The target was an S-layer homology domain-containing protein from Lysinibacillus sphaericus, or possibly one domain of it: MASAAGFSDVAGNDHEVAINALADAGIINGYADGSFKPNQTINRGQVVKLLGRYLEAQGQEIPADWNSKQRFNDLPVTAEEELVKYAALAKDAGVFNGSNGNLNASQTMQRQQMAVVLVRAIKE

The starting design was a helical minibinder of 83 residues: MSKEEKLLNEFMDEVIDAYIESFNKGNPELFIDKVASIYEKYKKELGDKDLAIEFILIAANKLPLDKEYKKLLNELKDKIASQ

Backbone model:
């Protein structure tokens, strides 16, 4: 897949190595034009879904109680299904614990910063 | 997962949250203030100053923070270790 593809816009970026490692692992993807768009806005909910999809692809199962056990104070089990499932998976796997009991799904960051959130999911 | 490993993961999530908030506000000093508070929390939880300092070192090495933030985190670690 994009394991060896250099992105056109990350050379010299402080996160370049981490971005490339995540792409090689298949956790993140660039865009059709070969860019990563490191300064584009993304939110924590989108990042949690990326993390959850990766964990599931690696063979981890969505917790059986994903829709009955509320894991974050600000994420009712009746919220968006994909987010609720993957937030549950990521928390139970210990790789996304939130802050003060909250997921803060709407908190924004730059795409390059998601490398900081996602790096612990990669095995060397 | 060991209790220590679980606490380290929780510590790193708090550092990440502090980083994102401080970056969004353009305020690296806020990051240092927040991590100092996180350190004090985990020092108490662990009952071990040296291990809490090690948590800061591990976060500085493992998390791919911006160069400025990584430098500030290492400076905080050194300052705490000298106290």
């Amino acid at each position: 897949m994009a394991s060896a593809a250099g992105f056109s816009d990350v050379a010299g970026n402080d996160h370049e190595v981490a971005i490339n490692a995540l792409a090689d692992a298949g956790i993140i993807n660039g865009y059709a034009d070969g860019s990563f768009k490191p300064n584009q806005t993304i939110n924590r909910g989108q990042v949690v879904k990326l993390l959850g999809r990766y964990l599931e692809a690696q063979g981890q199962e969505i917790p059986a109680d994903w829709n009955s056990k509320q894991r974050f104070n600000d994420l009712p089990v009746t919220a968006e299904e994909e987010l609720v499932k993957y937030a549950a998976l990521a928390k139970d796997a210990g790789v996304f614990n939130g802050s003060n009991g909250n997921l803060n799904a709407s908190q924004t960051m730059q795409r390059q910063q998601m490398a900081v959130v996602l790096v612990r999911a990669i095995k060397e | 997962m060991s209790k220590e490993e679980k606490l380290l993961n929780e510590f790193m999530d708090e550092v990440i949250d502090a980083y994102i908030e401080s970056f969004n506000k353009g305020n690296p000093e806020l990051f240092i203030d927040k991590v100092a508070s996180i350190y004090e929390k985990y020092k108490k939880e662990l009952g071990d100053k040296d291990l809490a300092i090690e948590f800061i070192l591990i976060a500085a090495n493992k998390l791919p923070l911006d160069k400025e933030y990584k430098k500030l985190l290492n400076e905080l670690k050194d300052k705490i270790a000298s106290q």

The site on the target combined a helical face bearing Q113, V116, V117, V119 and R120, a loop from G94 to S99, a short strand from T108 to Q110, and a patch formed by D14, H15 and A18. The binder met it with its first helix and with residues 62 to 67, around the loop joining its third and fourth helices. All structures and binding outcomes described here came from computational prediction, not from measurement. Each mutant was built on and compared with the template, meaning the best design up to that point.

The first mutant carried Y19A, replacing a binder tyrosine in the first helix that lay against target Q113 and V116. It was expected to be a much weaker binder. No reliable placement on the target emerged, probably because alanine's methyl group could not cover the surface that the aromatic ring had covered.

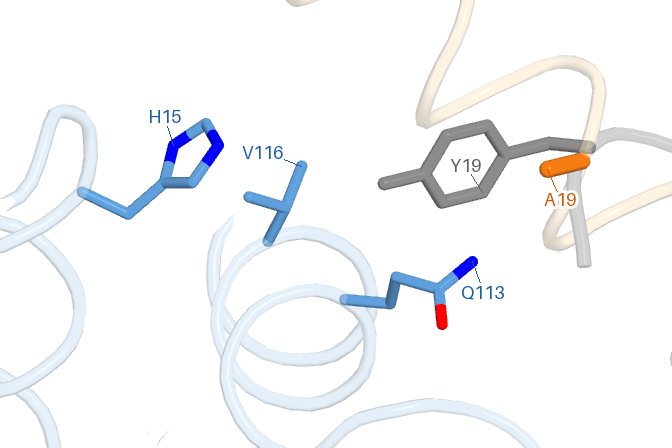
Y19A beside target H15, Q113 and V116, with the old side chain in gray, the new one in orange and target residues in blue. In every panel, a dashed line is a polar contact in that particular model; a bond that most other predictions lack is treated as absent in the text.

P64E changed a loop proline that rested against target A18, V116 and V119 and made a backbone hydrogen bond to H15. This substitution was expected to reduce affinity. The glutamate formed a salt bridge with target K123 but left V116, and binder F23, K62 and L63 also lost contacts. The new charge pair apparently did not repay the lost packing.

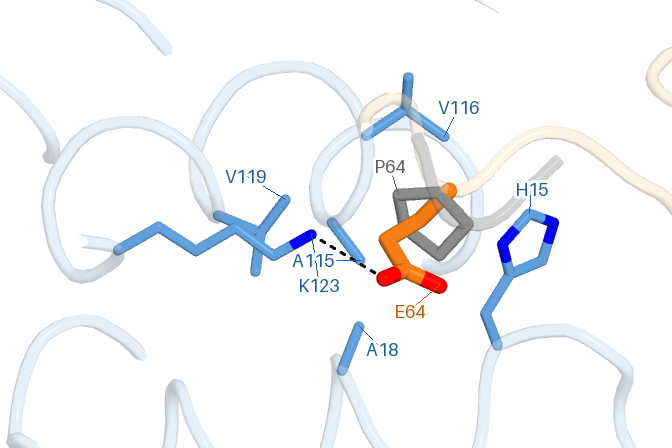
P64E with target H15, A18, V116, V119 and K123.

The next mutant combined M12L, A60L, P64D and D66S. Binder M12 had leaned on target R120, A60 had no lasting contact, and P64 sat against A18, V116 and V119. Binder D66 hydrogen-bonded to target H15 but lay near the similarly charged D14. The mutant was a better predicted binder and became the template. Its D64 gave up the valines and added a side-chain hydrogen bond to target H15, while S66 settled against target D14. L12 only grazed target R120, and L60 stayed off the interface. Moving the acid away from D14 while keeping it beside H15 plausibly helped, although no single substitution could be credited.

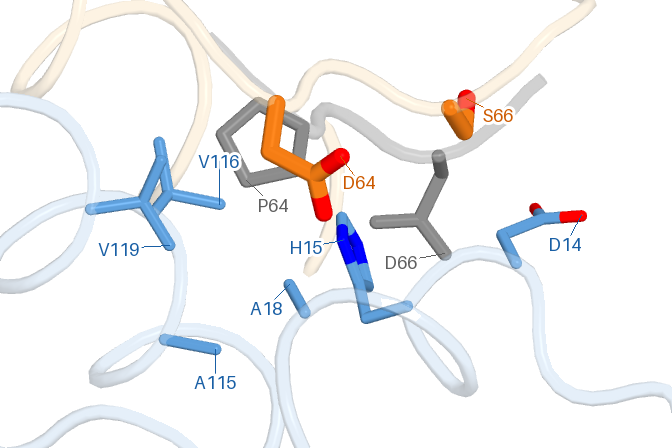
P64D and D66S near target D14, H15, A18, V116 and V119.

I16T, N24Q, K62R and D64M followed. In the template, I16 touched target V116 and R120, N24 hydrogen-bonded to Q113, K62 reached R120 and the K123 backbone, and D64 bonded to H15. Together the substitutions were expected to reduce affinity sharply. The hydrogen bonds at binder positions 24, 62 and 64 disappeared, T16 shifted to target V117, and M64 lay against target V17, A18 and V119. Added nonpolar contact seemingly could not replace the polar links.

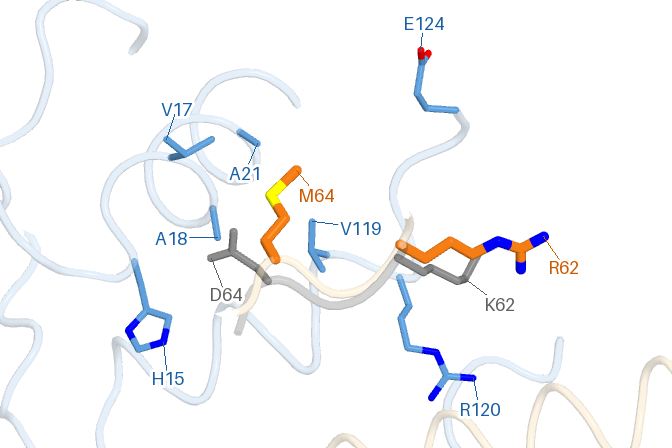
D64M and K62R among target H15, V17, A18, V119, R120 and E124.

Another mutant brought together D17E, I20Y, N24V and D64E. Binder D17 had formed a salt bridge with target R44, I20 fitted against M109 and Q113, and N24 and D64 bonded to Q113 and H15, respectively. The result was a far poorer predicted binder, with no dependable binding geometry. Longer acids, a bulky ring and a valine unable to form side-chain hydrogen bonds could each have disturbed the fit.

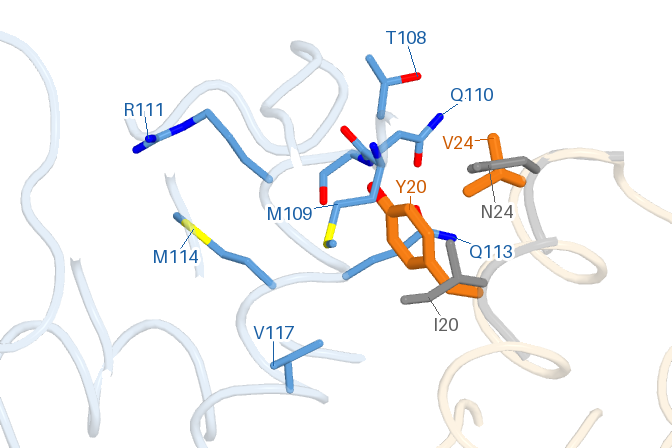
I20Y and N24V, overlaid on the template's pose, near target T108, M109, Q110, Q113 and V117.

F23D replaced a phenylalanine late in the first helix that now touched target Q112. It was expected to enhance affinity, and this mutant became the template. The aspartate hydrogen-bonded to target Q113, though binder D13, I16 and I20 each gave up some contact. This glutamine-rich edge of the site probably suited a small hydrogen-bond acceptor better than a nonpolar ring.

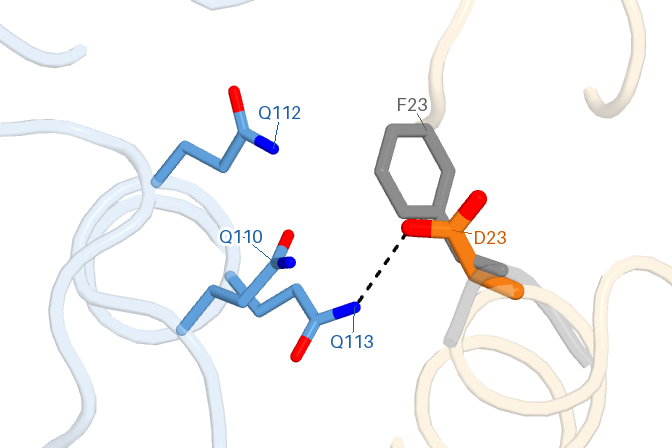
F23D beside target Q110, Q112 and Q113.

D64S altered the binder aspartate that bonded to target H15 and touched A18. The mutant was expected to be a weaker binder. Serine kept only the backbone hydrogen bond to H15, and a salt bridge between binder K62 and target E124 also vanished. Since serine was shorter and the earlier glutamate longer, aspartate seemed to have the appropriate reach for the histidine.

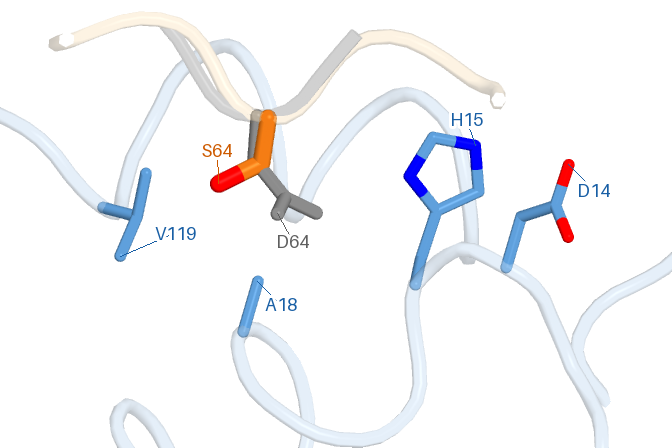
D64S with target D14, H15, A18 and V119.

E10G, D13E and L63K were tested together. Binder E10 lay against target N97, D13 hydrogen-bonded to N97 and paired with R120, and L63 only brushed R120. Affinity was expected to fall steeply, and the model could not place the mutant with confidence. Glycine may have loosened the helix, the longer acid may have misaligned the bridge between N97 and R120, and lysine may have repelled the arginine.

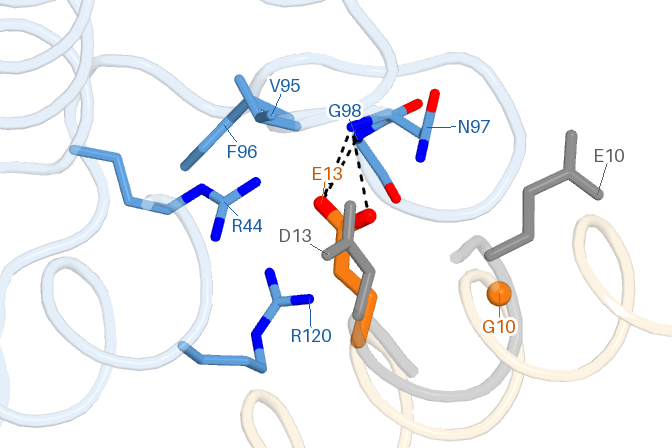
D13E and E10G near target R44, F96, N97, G98 and R120.

E10A changed only the binder glutamate beside target N97. This made a poorer predicted binder. Alanine scarcely reached N97, and a new hydrogen bond from binder N9 to the target G94 backbone did not compensate. Because alanine favors helices, lost side-chain contact was a likelier cause than a weakened helix.

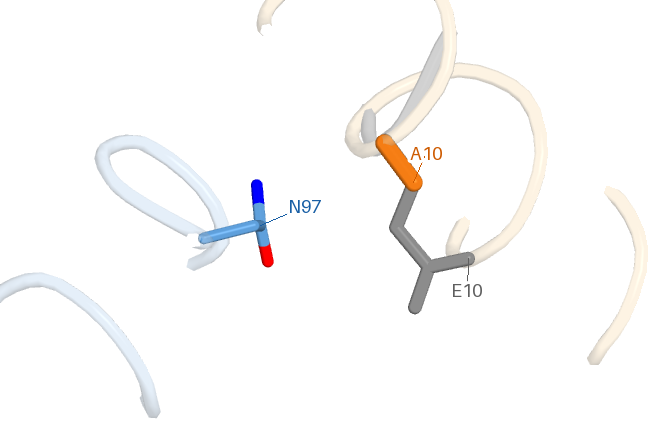
E10A next to target N97.

I20V removed one carbon from the binder isoleucine nestled against target M109 and Q113. A weaker binder was predicted. Valine kept both neighbors, so the contacts did not explain the decline, although it may have filled the space less snugly.

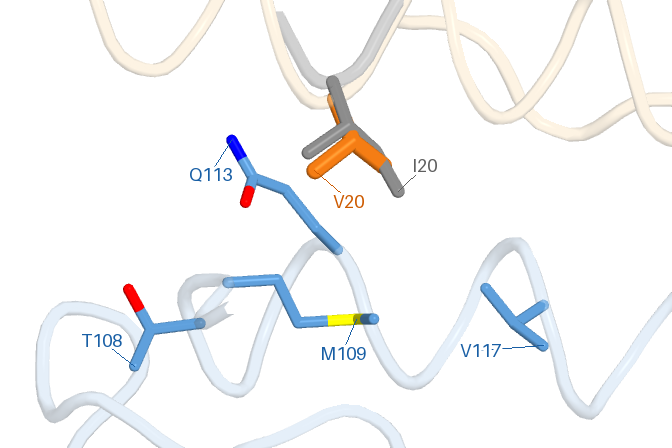
I20V with target T108, M109, Q113 and V117.

The next combination was D17N, Y19K, D23V and D64S. Binder D17 paired with target R44, D23 bonded to Q113, and Y19 and D64 both bonded to H15, with the tyrosine also touching V116. The mutant was expected to be a much weaker binder, and its position on the target was uncertain. It had shed several acids along with the aromatic ring, and substitutions at positions 19 and 64 had already been unfavorable alone.

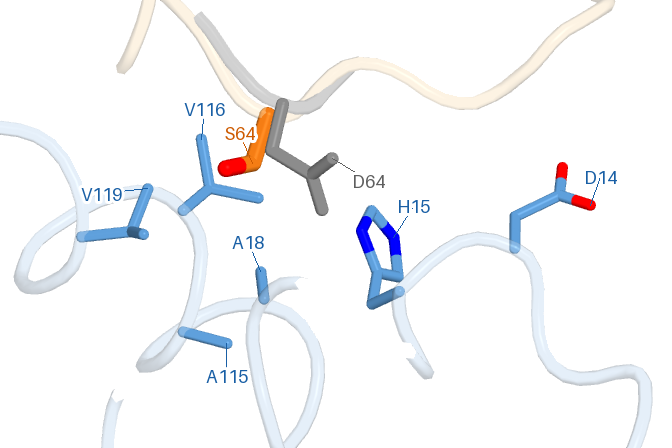
D64S, superimposed on the template's pose, near target D14, H15, A18, V116 and V119.

I16L, N24S and K67R made conservative changes. Binder I16 touched target V116, N24 bonded to Q113, and K67 bonded through its backbone to D14. The set was expected to reduce affinity greatly. L16 extended to target V117 and R120, S24 kept its hydrogen bond, and R67 gained a salt bridge with target D14. Elsewhere, binder Y19, K62 and D64 lost contact with target H15, E124 and A18, respectively. Local gains may have nudged the binder out of its seat, but the contacts did not clearly account for so large a drop.

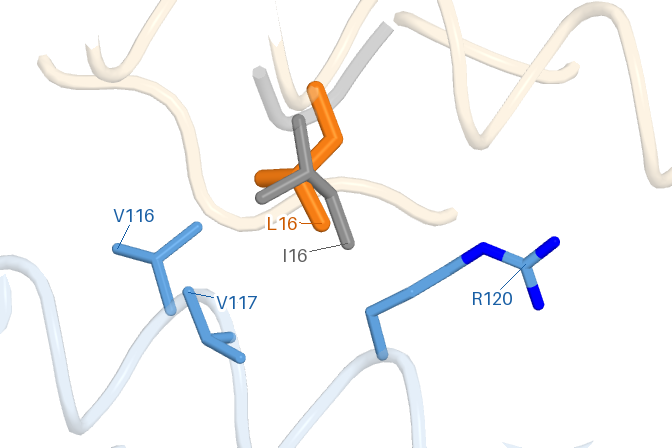
I16L against target V116, V117 and R120.

E10V, Y19A and L63R replaced the binder glutamate beside target N97, the tyrosine against H15 and V116, and the leucine at the fringe of R120. This was a far poorer predicted binder, for which no convincing complex was found. Y19A had done similar harm alone in the starting design, so little could be inferred about the other two.

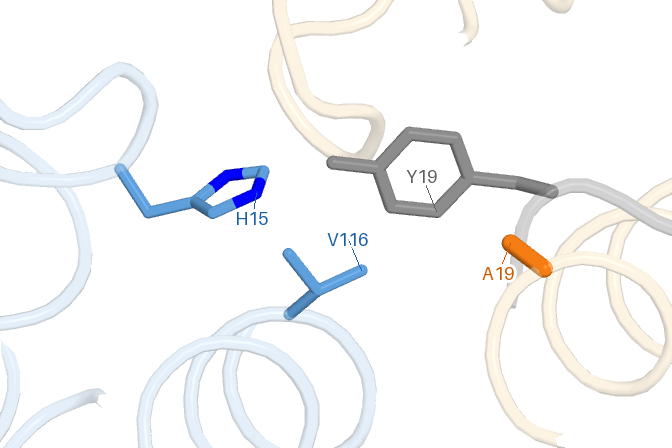
Y19A near target H15 and V116.

L12Y, A36K and D48S came next. Binder L12 now rested against target R120, whereas A36, in the second helix, and D48, in a loop, made no persistent target contact. The mutant was expected to be a stronger binder and took over as the template. Y12 lay against target R120, and binder K62 traded its salt bridge with target E124 for contact with R120. Aromatic rings often interact well with arginine, which could explain the gain. However, K36 and S48, though still off the interface, made the binder less negative and may have contributed.

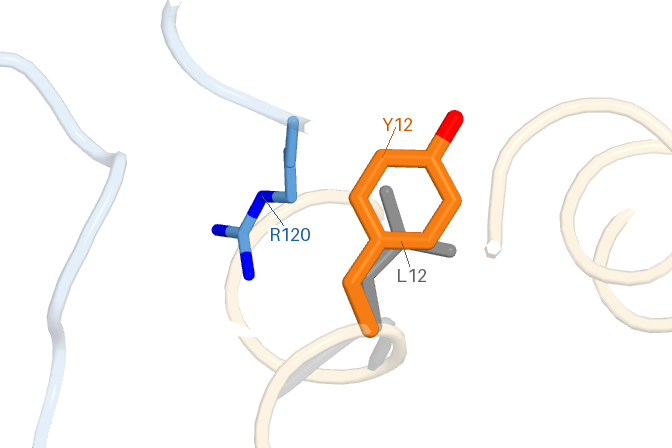
L12Y beside target R120.

N9D, E10Y, Y19N and S66E were then combined. Binder N9 touched target G94 and made a backbone hydrogen bond to R120, E10 met N97, Y19 bonded to H15, and S66 touched D14. Predicted affinity dropped markedly. D9 lost the bond to target R120, Y10 stayed at N97, and N19 no longer engaged H15. E66 did bond to target H15, but it returned an acid to the side of D14. That repulsion and the missing ring at position 19 were plausible causes.

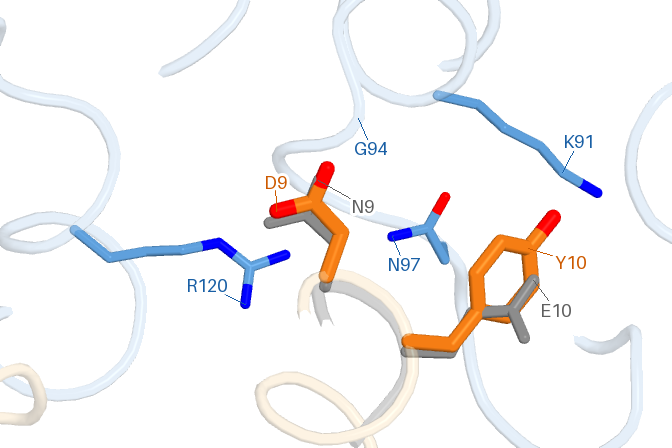
N9D and E10Y among target K91, G94, N97 and R120.

L65E changed a loop leucine that made only glancing contact with target H15 and V116. The substitution was expected to reduce affinity severely, and no trustworthy arrangement of the complex remained. Such slight contacts did not explain the effect. The leucine may have supported the binder's own loop, or a charge may have been poorly tolerated beside target V116.

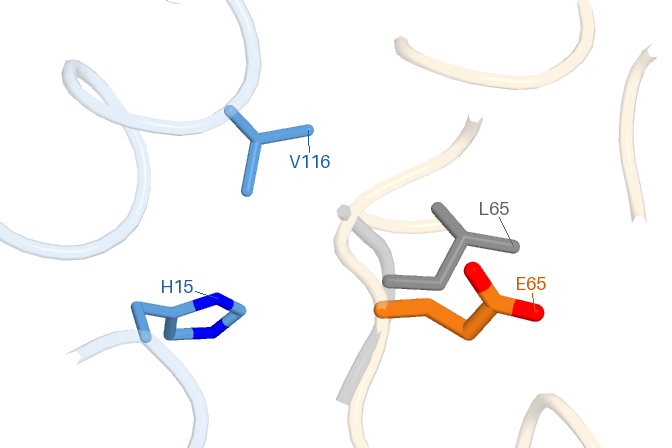
L65E with target H15 and V116.

I16P, K62R and L63K altered the binder isoleucine against target V116 and two residues near R120, which K62 touched and L63 only skimmed. A much weaker binder was expected, and the model settled on no clear docking position. Proline probably disrupted the middle of the first helix, and the added positive charge near target R120 may have compounded this.

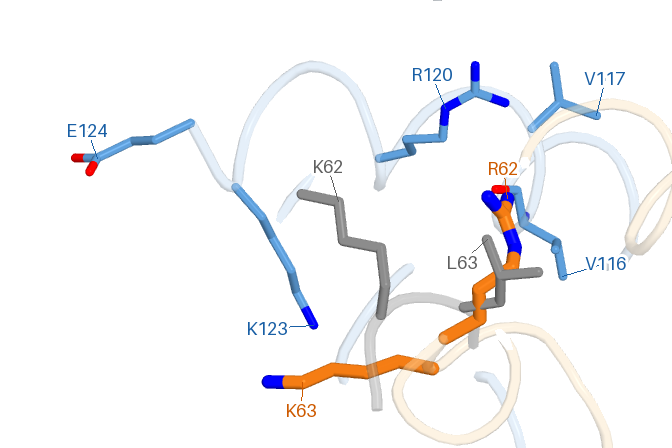
K62R and L63K, laid over the template's pose, near target V116, V117, R120, K123 and E124.

Another mutant carried N9Q, E10L, D23I and K67E. Binder N9 contacted target G94 and R120, E10 touched N97, D23 bonded to Q113, and K67 lay against D14 with a backbone hydrogen bond. It proved a far poorer predicted binder. Q9 added a hydrogen bond to target R120 and L10 stayed at N97, but I23 lost the bond to Q113 and E67 left the target. Those losses, with likely repulsion from target D14, seemed to outweigh the gain.

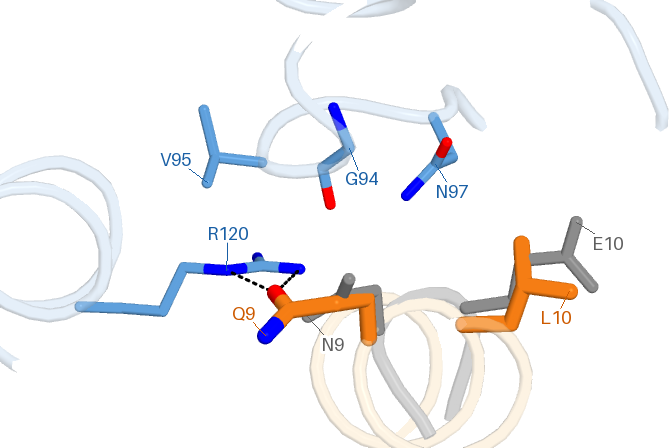
N9Q and E10L near target G94, V95, N97 and R120.

Y12F, S66T and K67D changed the binder tyrosine against target R120 and the serine and lysine against D14. They were expected to reduce affinity substantially. F12 and T66 kept their partners, but D67 lost its hold on the target and binder K62 left target R120. As with K67E, an acid near target D14 was a likely culprit, though neither was tested alone.

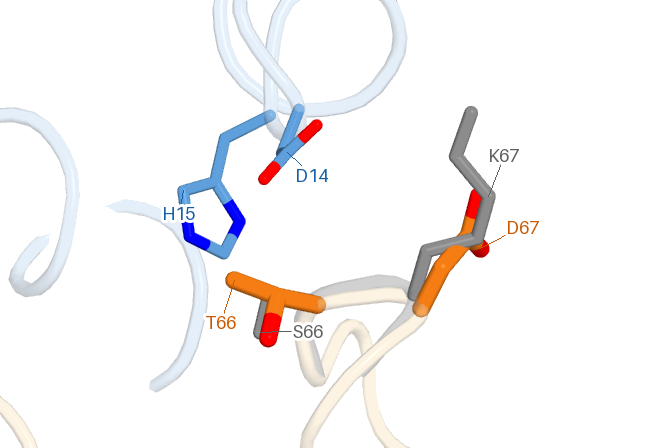
S66T and K67D beside target D14 and H15.

The best design overall was the template left by L12Y, A36K and D48S. It differed from the start by M12Y, F23D, A36K, D48S, A60L, P64D and D66S, and it was expected to be a much stronger binder, with a confidently modelled interface.

Its sequence was: MSKEEKLLNEFYDEVIDAYIESDNKGNPELFIDKVKSIYEKYKKELGSKDLAIEFILIALNKLDLSKEYKKLLNELKDKIASQ

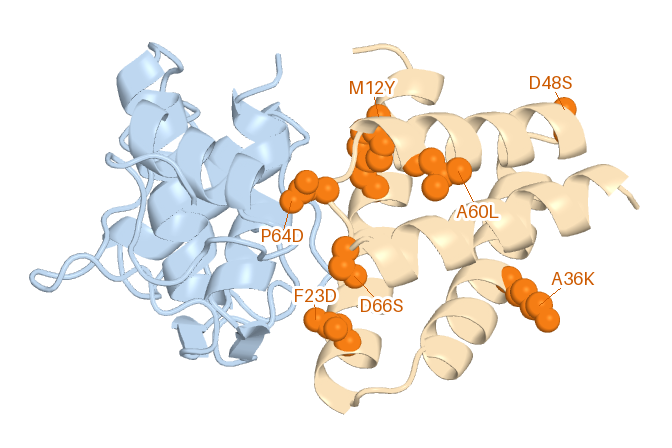
The final complex, with the target in pale blue, the binder in pale orange and side chains that differ from the start as orange spheres.

For this target, the predictions favored a helix with a nonpolar center and short polar side chains around it. Single substitutions supported the large ring of binder Y19, by target H15, and the full bulk of I20, against target M109 and Q113. They also supported aspartate at binder position 23 for target Q113, aspartate at 64 for target H15, glutamate over alanine at 10 for target N97, and leucine over an acid at 65.

With less certainty, since the evidence came from combined substitutions, the predictions favored binder Y12 and K62 against target R120, D13 between target N97 and R120, I16 on target V116, D17 paired with target R44, and N24 bonded to target Q113. Beside target D14, they favored a small neutral residue at binder position 66 and lysine at 67. They disfavored acids at those two positions, proline within the first helix, smaller side chains at 19 and 20, and new salt bridges gained at the expense of existing contacts.